The target is an OsmC family protein from Alistipes.

Target sequence: MTEKVTLEIAPDGGYRILDGRTCDRMTPRELLLLAAARCAAETALMIMHKEQLTPRHFEITSSGSLTDEAAPIEPSFGSFHLVYRIECASEEEQAKAGRAVRLTQEKYCGMVRMLARIAPVTHETAVVTTQPAGA

Starting nanobody (VHH), numbered sequentially along the chain: QLQLVESGGGLVQPGGSLRLSCEASGFTLSRYSNYWYRQAPGKQRELVAFIARSGVTTYADSVKGRFTISRDNAKNTVYLQMNSLRPEDTAIYYCVTVIVEGDSSKHYWGKGTPVTVSS

Predicted structure:
Amino acid sequence: MTEKVTLEIAPDGGYRILDGRTCDRMTPRELLLLAAARCAAETALMIMHKEQLTPRHFEITSSGSLTDEAAPIEPSFGSFHLVYRIECASEEEQAKAGRAVRLTQEKYCGMVRMLARIAPVTHETAVVTTQPAGA
Amino acid sequence: QLQLVESGGGLVQPGGSLRLSCEASGFTLSRYSNYWYRQAPGKQRELVAFIARSGVTTYADSVKGRFTISRDNAKNTVYLQMNSLRPEDTAIYYCVTVIVEGDSSKHYWGKGTPVTVSS
Repeated sequence: MTEKVTLEIAPDGGYRILDGRTCDRMTPRELLLLAAARCAAETALMIMHKEQLTPRHFEITSSGSLTDEAAPIEPSFGSFHLVYRIECASEEEQAKAGRAVRLTQEKYCGMVRMLARIAPVTHETAVVTTQPAGA
Repeated sequence: QLQLVESGGGLVQPGGSLRLSCEASGFTLSRYSNYWYRQAPGKQRELVAFIARSGVTTYADSVKGRFTISRDNAKNTVYLQMNSLRPEDTAIYYCVTVIVEGDSSKHYWGKGTPVTVSS
């Protein structure tokens, strides 16, 4: 069983939770996923801004797969996965976004590093140009 | 040659359903992210649905709960199941795949399949 939280990230680093929930309506596990998503997004956005890239759209989905536990033991996350969906204006900007995500996941995001100590963390990046270059 | 071919569009009454298909040739769809975009007359192109390589999906707010993106890897095909269709869903629907090669990527767009929702 998998739980997930998806954020839309504003250019200034603000966010909204795509299902419209407020934090008081989320479980502690979902709040952990939200914290991971927010940290990763802020780090990636900082790197993109340093490279003078402002994405046209930025979503991030943080997912966790639950352990198989018998009641009354509450399940925990046995693995994590982050999906970055970024819209850019050009192929050059796509390359910068891809590098920013890789650096976030591999080096700079403290929450990713912390989670990696307790379970596998994987990611993927989906970058699209809103005005595509040729066919 | 790399191609995406959409089908399944047409004229449908409000409240009806359609299933769009996008068949890929020349590459394996499941290795990449897949998208459905739409463009209504006089409007900008907008994302409808996204499916990541891992199977994670997201949807535009306007279609959430009504549309479902899915993928059949054996048929190398991405689907968009559209339920509870509204006149506002009238648009040309495009299948898009982004193929990543190192740090660069190429976008492949289908030619589009028109959907008209009207009484």

All structures and binding effects described here are computational predictions, not measurements.

## Variant 1: V100Q

The CDR3 substitution V100Q has a strongly positive predicted effect. Valine makes no stable target contact, whereas glutamine lightly brushes target G98, T125 and V127. Elsewhere, binder Y35 gains contact with target R85, and binder D103 with target G98 and R99. The longer, polar side chain may help seat the loop. This variant becomes the reference.

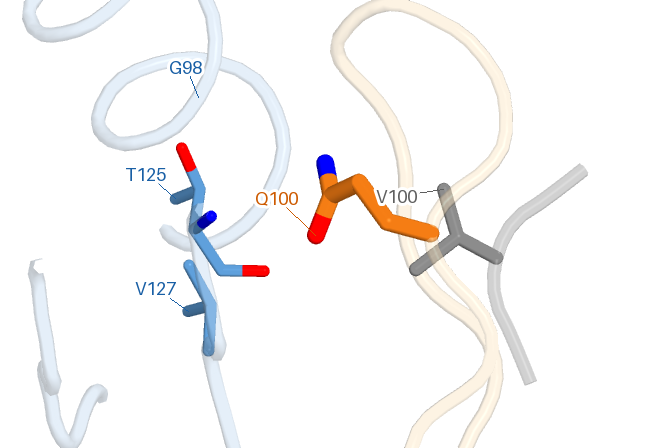
V100Q beside target G98, T125 and V127, with the old side chain in gray, the new one in orange and target residues in blue. Only one of the repeated predictions is pictured each time, with dashes for its possible hydrogen bonds; the text counts only contacts that most of the models share.

## Variant 2: Q100Y

At the same position, Q100Y has a strongly negative predicted effect. The variant cannot be placed reliably on the target, so its contacts are unknown. A rigid aromatic ring may be too bulky for the space glutamine occupies near target G98, T125 and V127. Q100 is retained.

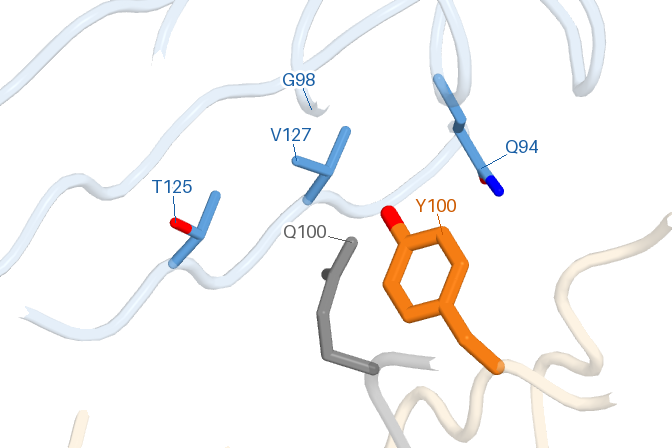
Q100Y superimposed on the reference pose, with target Q94, G98, T125 and V127.

## Variant 3: R53K, T57I and S104N

Combining R53K and T57I in CDR2 with S104N in CDR3 gives a positive predicted effect. Binder positions 53 and 57 keep their backbone hydrogen bonds to target E124 and K4, respectively, and position 104 still grazes target A95. Binder T58 gains packing against target E59, but these nearly unchanged contacts do little to explain the result, and no single substitution can be credited. All three enter the reference.

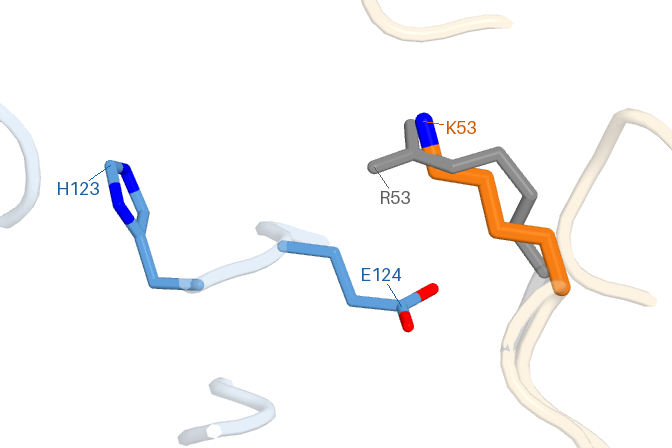
R53K with target H123 and E124.

## Variant 4: H107S

The predicted effect of H107S in CDR3 is neutral. Serine preserves the hydrogen bonds to target Q94 and the T129 backbone, but gives up the bond to the V127 backbone and the ring's packing against V128 and T129. Binder T58 also loses its packing with target E59. New contacts may compensate: binder Y37 meets target V128, and binder W109 reaches target T129 and T130. The reference keeps H107.

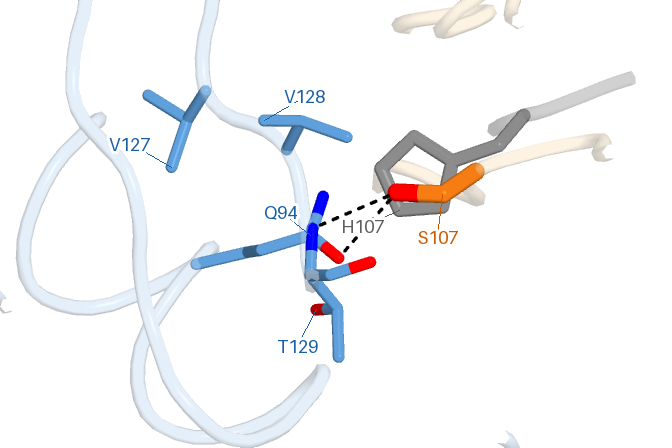
H107S with target Q94, V127, V128 and T129.

## Variant 5: K53E

Reversing a CDR2 charge with K53E is strongly negative for predicted binding. Lysine lies against target E124 and hydrogen-bonds to it through the backbone. No dependable binding mode emerges for the glutamate variant, plausibly because the two carboxylates repel. K53 stays.

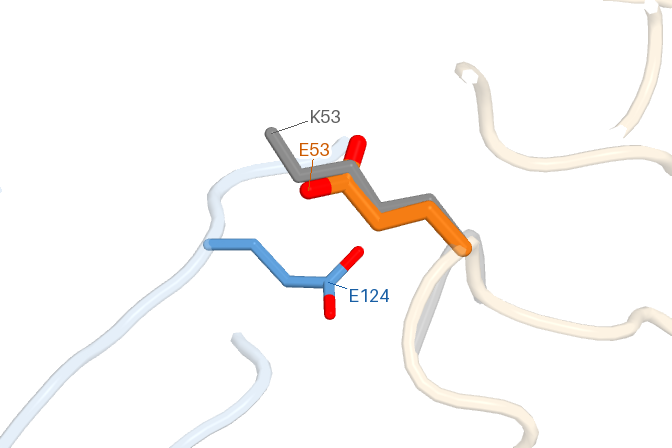
K53E overlaid on the reference pose beside target E124.

## Variant 6: S105T

S105T in CDR3 has a negative predicted effect. Serine hydrogen-bonds to target Q94 and the V127 backbone, while threonine only rests against Q94. Binder Q100 also loses packing with target T125, as does binder D103 with target G98 and R99. The added methyl group may therefore shift the surrounding loop, and the substitution is not kept.

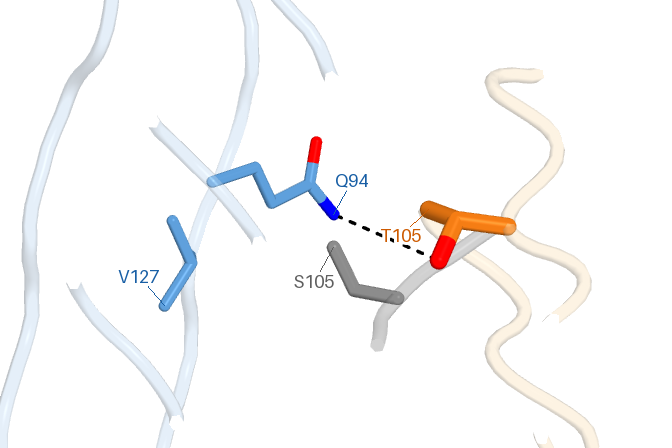
S105T with target Q94 and V127.

## Variant 7: A52L, V56M and S105T

Together, A52L and V56M in CDR2 and S105T in CDR3 produce a strongly negative predicted effect. In the reference, binder A52 and V56 both sit against target V83, and V56 also meets target T61. The variant has no trustworthy pose. Larger side chains could crowd this strand surface, but S105T is unfavorable alone and the contributions cannot be separated. None is carried forward.

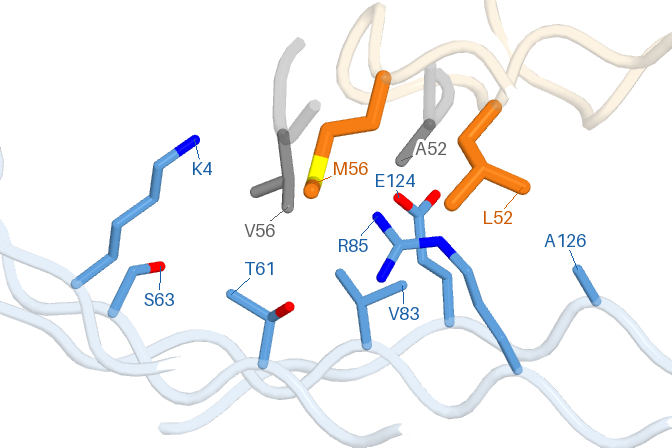
A52L and V56M with nearby target residues, including T61, V83, R85 and E124.

## Variant 8: V98I

For V98I in CDR3, the predicted effect is negative. Valine only skims target V127 and V128, whereas isoleucine makes fuller contact with V128. Added hydrophobic packing often helps, so the contacts do not explain this result. V98 remains.

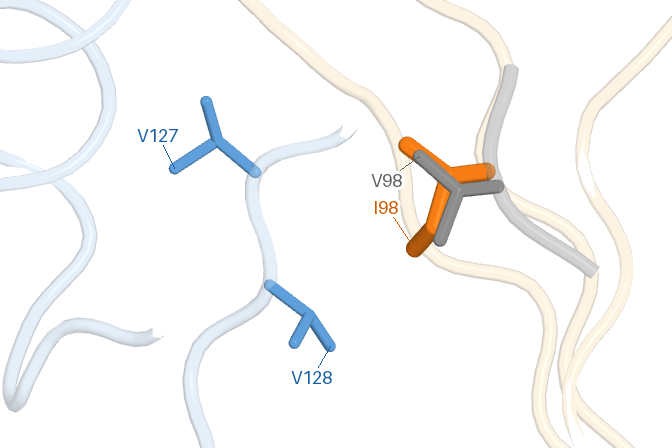
V98I with target V127 and V128.

## Variant 9: V56D

Introducing an acid into CDR2 with V56D has a negative predicted effect. Aspartate forms a salt bridge with target K4 but loses valine's packing against target T61 and V83. Packing between binder T58 and target E59 also disappears. The ion pair apparently cannot replace the nonpolar contact, perhaps because charged groups are costly to desolvate. The reference is unchanged.

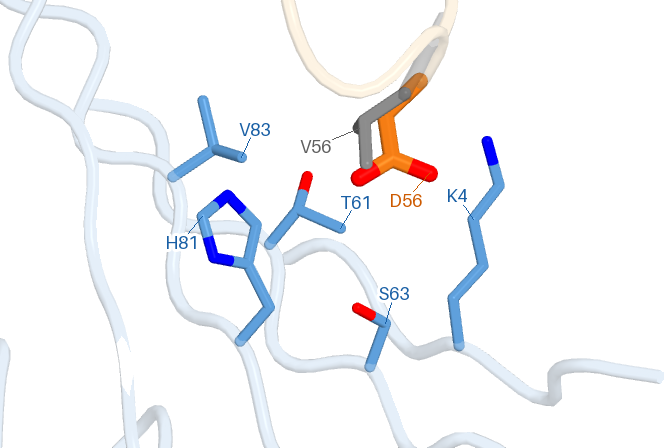
V56D with target K4, T61, S63, H81 and V83.

## Variant 10: Y59F

Y59F in CDR2 leaves predicted binding essentially unchanged. Neither ring engages the target consistently, which suggests that the hydroxyl matters little to the interface. The reference retains Y59.

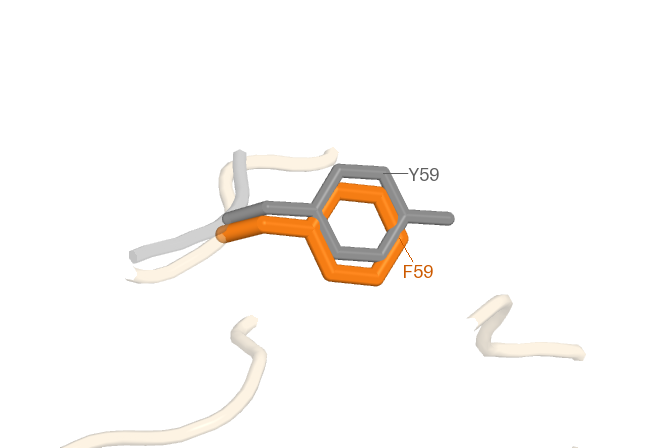
Y59F, with no target residue near enough to be shown.

## Variant 11: S33D

A strongly negative predicted effect follows from S33D in CDR1. Serine makes glancing contact with target E124 and A126, and the aspartate variant cannot be positioned with confidence. Repulsion from E124 is a plausible cause, although the extra bulk could also contribute. S33 is kept.

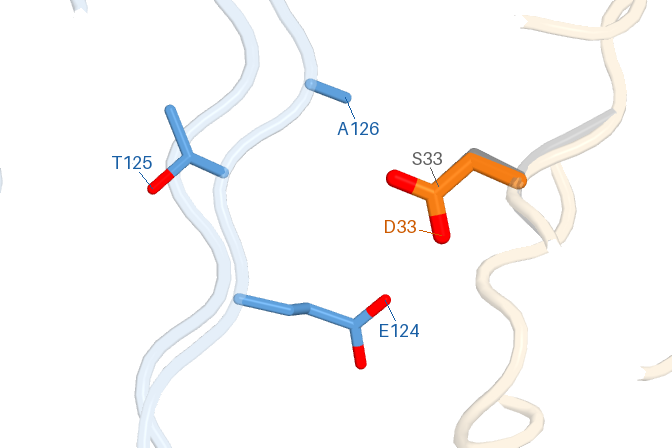
S33D superimposed on the reference pose, with target E124, T125 and A126.

## Variant 12: T58N

The CDR2 substitution T58N is negative in its predicted effect. Threonine lies against target T6 and E59 and hydrogen-bonds to E59, while asparagine keeps only the T6 contact. Although both are polar, the amide seems unable to reproduce the geometry of the hydroxyl. T58 stays in the reference.

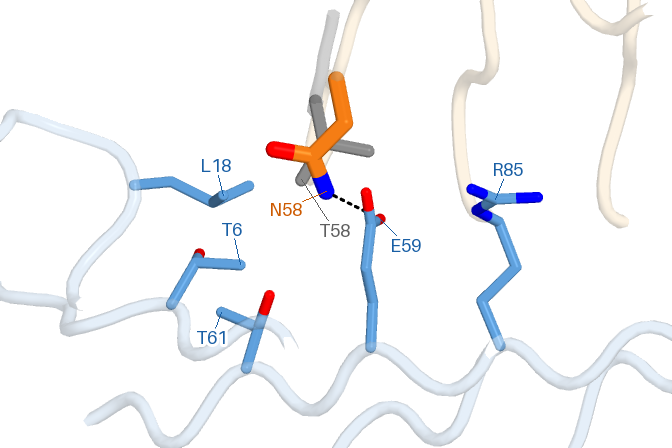
T58N with target T6, L18, E59, T61 and R85.

## Variant 13: S54Y

With S54Y in CDR2, the predicted effect is strongly negative. Tyrosine preserves the contact with target H81 and the backbone hydrogen bond to target E124, but serine's side-chain bond to E124 is lost. The ring probably carries the hydroxyl too far out and may fit poorly here. The substitution is not adopted.

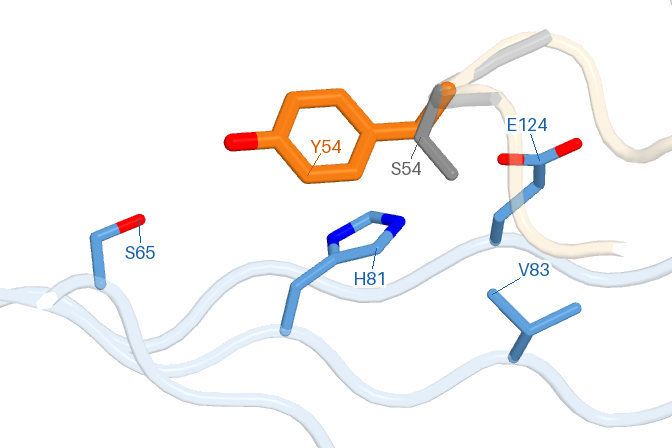
S54Y with target S65, H81, V83 and E124.

## Variant 14: A52S, K53E and S105T

The combination of A52S, K53E and S105T has a strongly negative predicted effect. Binder S52 trades alanine's contact with target V83 for a hydrogen bond to target E124. Binder E53 keeps its backbone bond to E124 but places a like charge beside it, and binder T105 again lacks serine's hydrogen bonds. Binder S54 and Q100 lose packing with target H81 and T125, respectively, and binder I57 loses its bond to target K4.

Because K53E and S105T are each unfavorable alone, the effect of A52S remains unresolved. The reference stands.

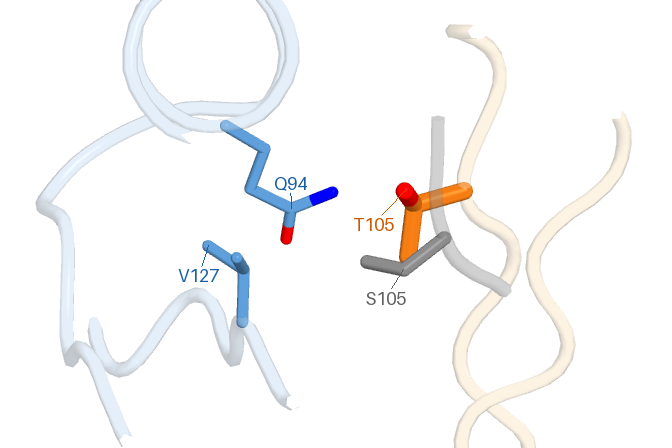
The S105T substitution of this variant, with target Q94 and V127.

## Variant 15: Y35F

Removing a CDR1 hydroxyl through Y35F yields a positive predicted effect. Phenylalanine rests against target R85 and V128 just as tyrosine does, and binder Y37 gains contact with V128. The ring appears sufficient here, and losing the hydroxyl may let neighboring side chains close around the nonpolar valine. This variant becomes the reference.

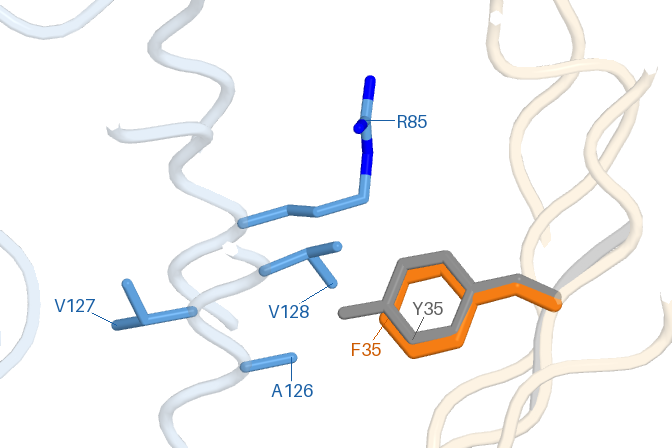
Y35F with target R85, A126, V127 and V128.

## Variant 16: D103W

In CDR3, D103W has a strongly negative predicted effect. Aspartate lies along a target helix at G98, R99 and R102 and forms a salt bridge with R102. Tryptophan keeps only packing against R102, and a new contact between binder F35 and target A126 does not offset the loss. A small acid likely suits this arginine-bearing surface better than a large neutral ring. D103 is retained.

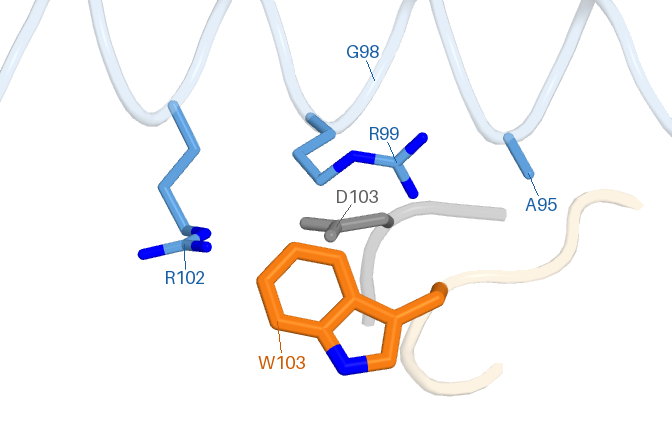
D103W with target A95, G98, R99 and R102.

## Final design and target preferences

The best design is variant 15, which carries Y35F, R53K, T57I, V100Q and S104N. Its modelled interface is confident, and the predicted effect relative to the start is strongly positive.

Final sequence: QLQLVESGGGLVQPGGSLRLSCEASGFTLSRYSNFWYRQAPGKQRELVAFIAKSGVITYADSVKGRFTISRDNAKNTVYLQMNSLRPEDTAIYYCVTVIQEGDNSKHYWGKGTPVTVSS

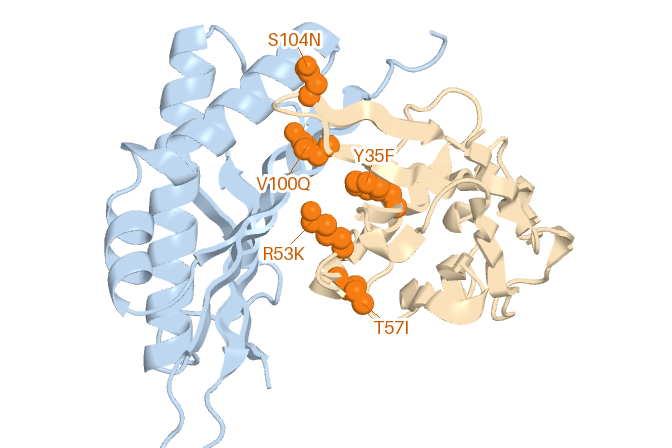
The final complex, with the target in pale blue, the binder in pale orange and side chains that differ from the start as orange spheres.

The predictions favor a binder that covers the target's strands with closely fitting nonpolar side chains. Binder F35 and F50 supply aromatic rings to the patch formed by target V83, R85, A126 and V128, while compact A52 and V56 meet V83. Around this patch, short hydroxyl-bearing residues are preferred: binder S54 for target E124, T58 for target E59 and S105 for target Q94.

In CDR3, the predictions also favor glutamine over valine or tyrosine at position 100, and aspartate at 103 opposite target R102. Binder Y37, D61 and K64 add polar contacts with target E87, R16 and the L18 backbone, respectively, although no variant tests them. Binder position 59 tolerates phenylalanine, and 107 tolerates serine.

The predictions disfavor acids at binder positions 33 and 53, near target E124, and at the nonpolar position 56. They also disfavor large aromatics at 54, 100 and 103, and even one added carbon at 98 or 105.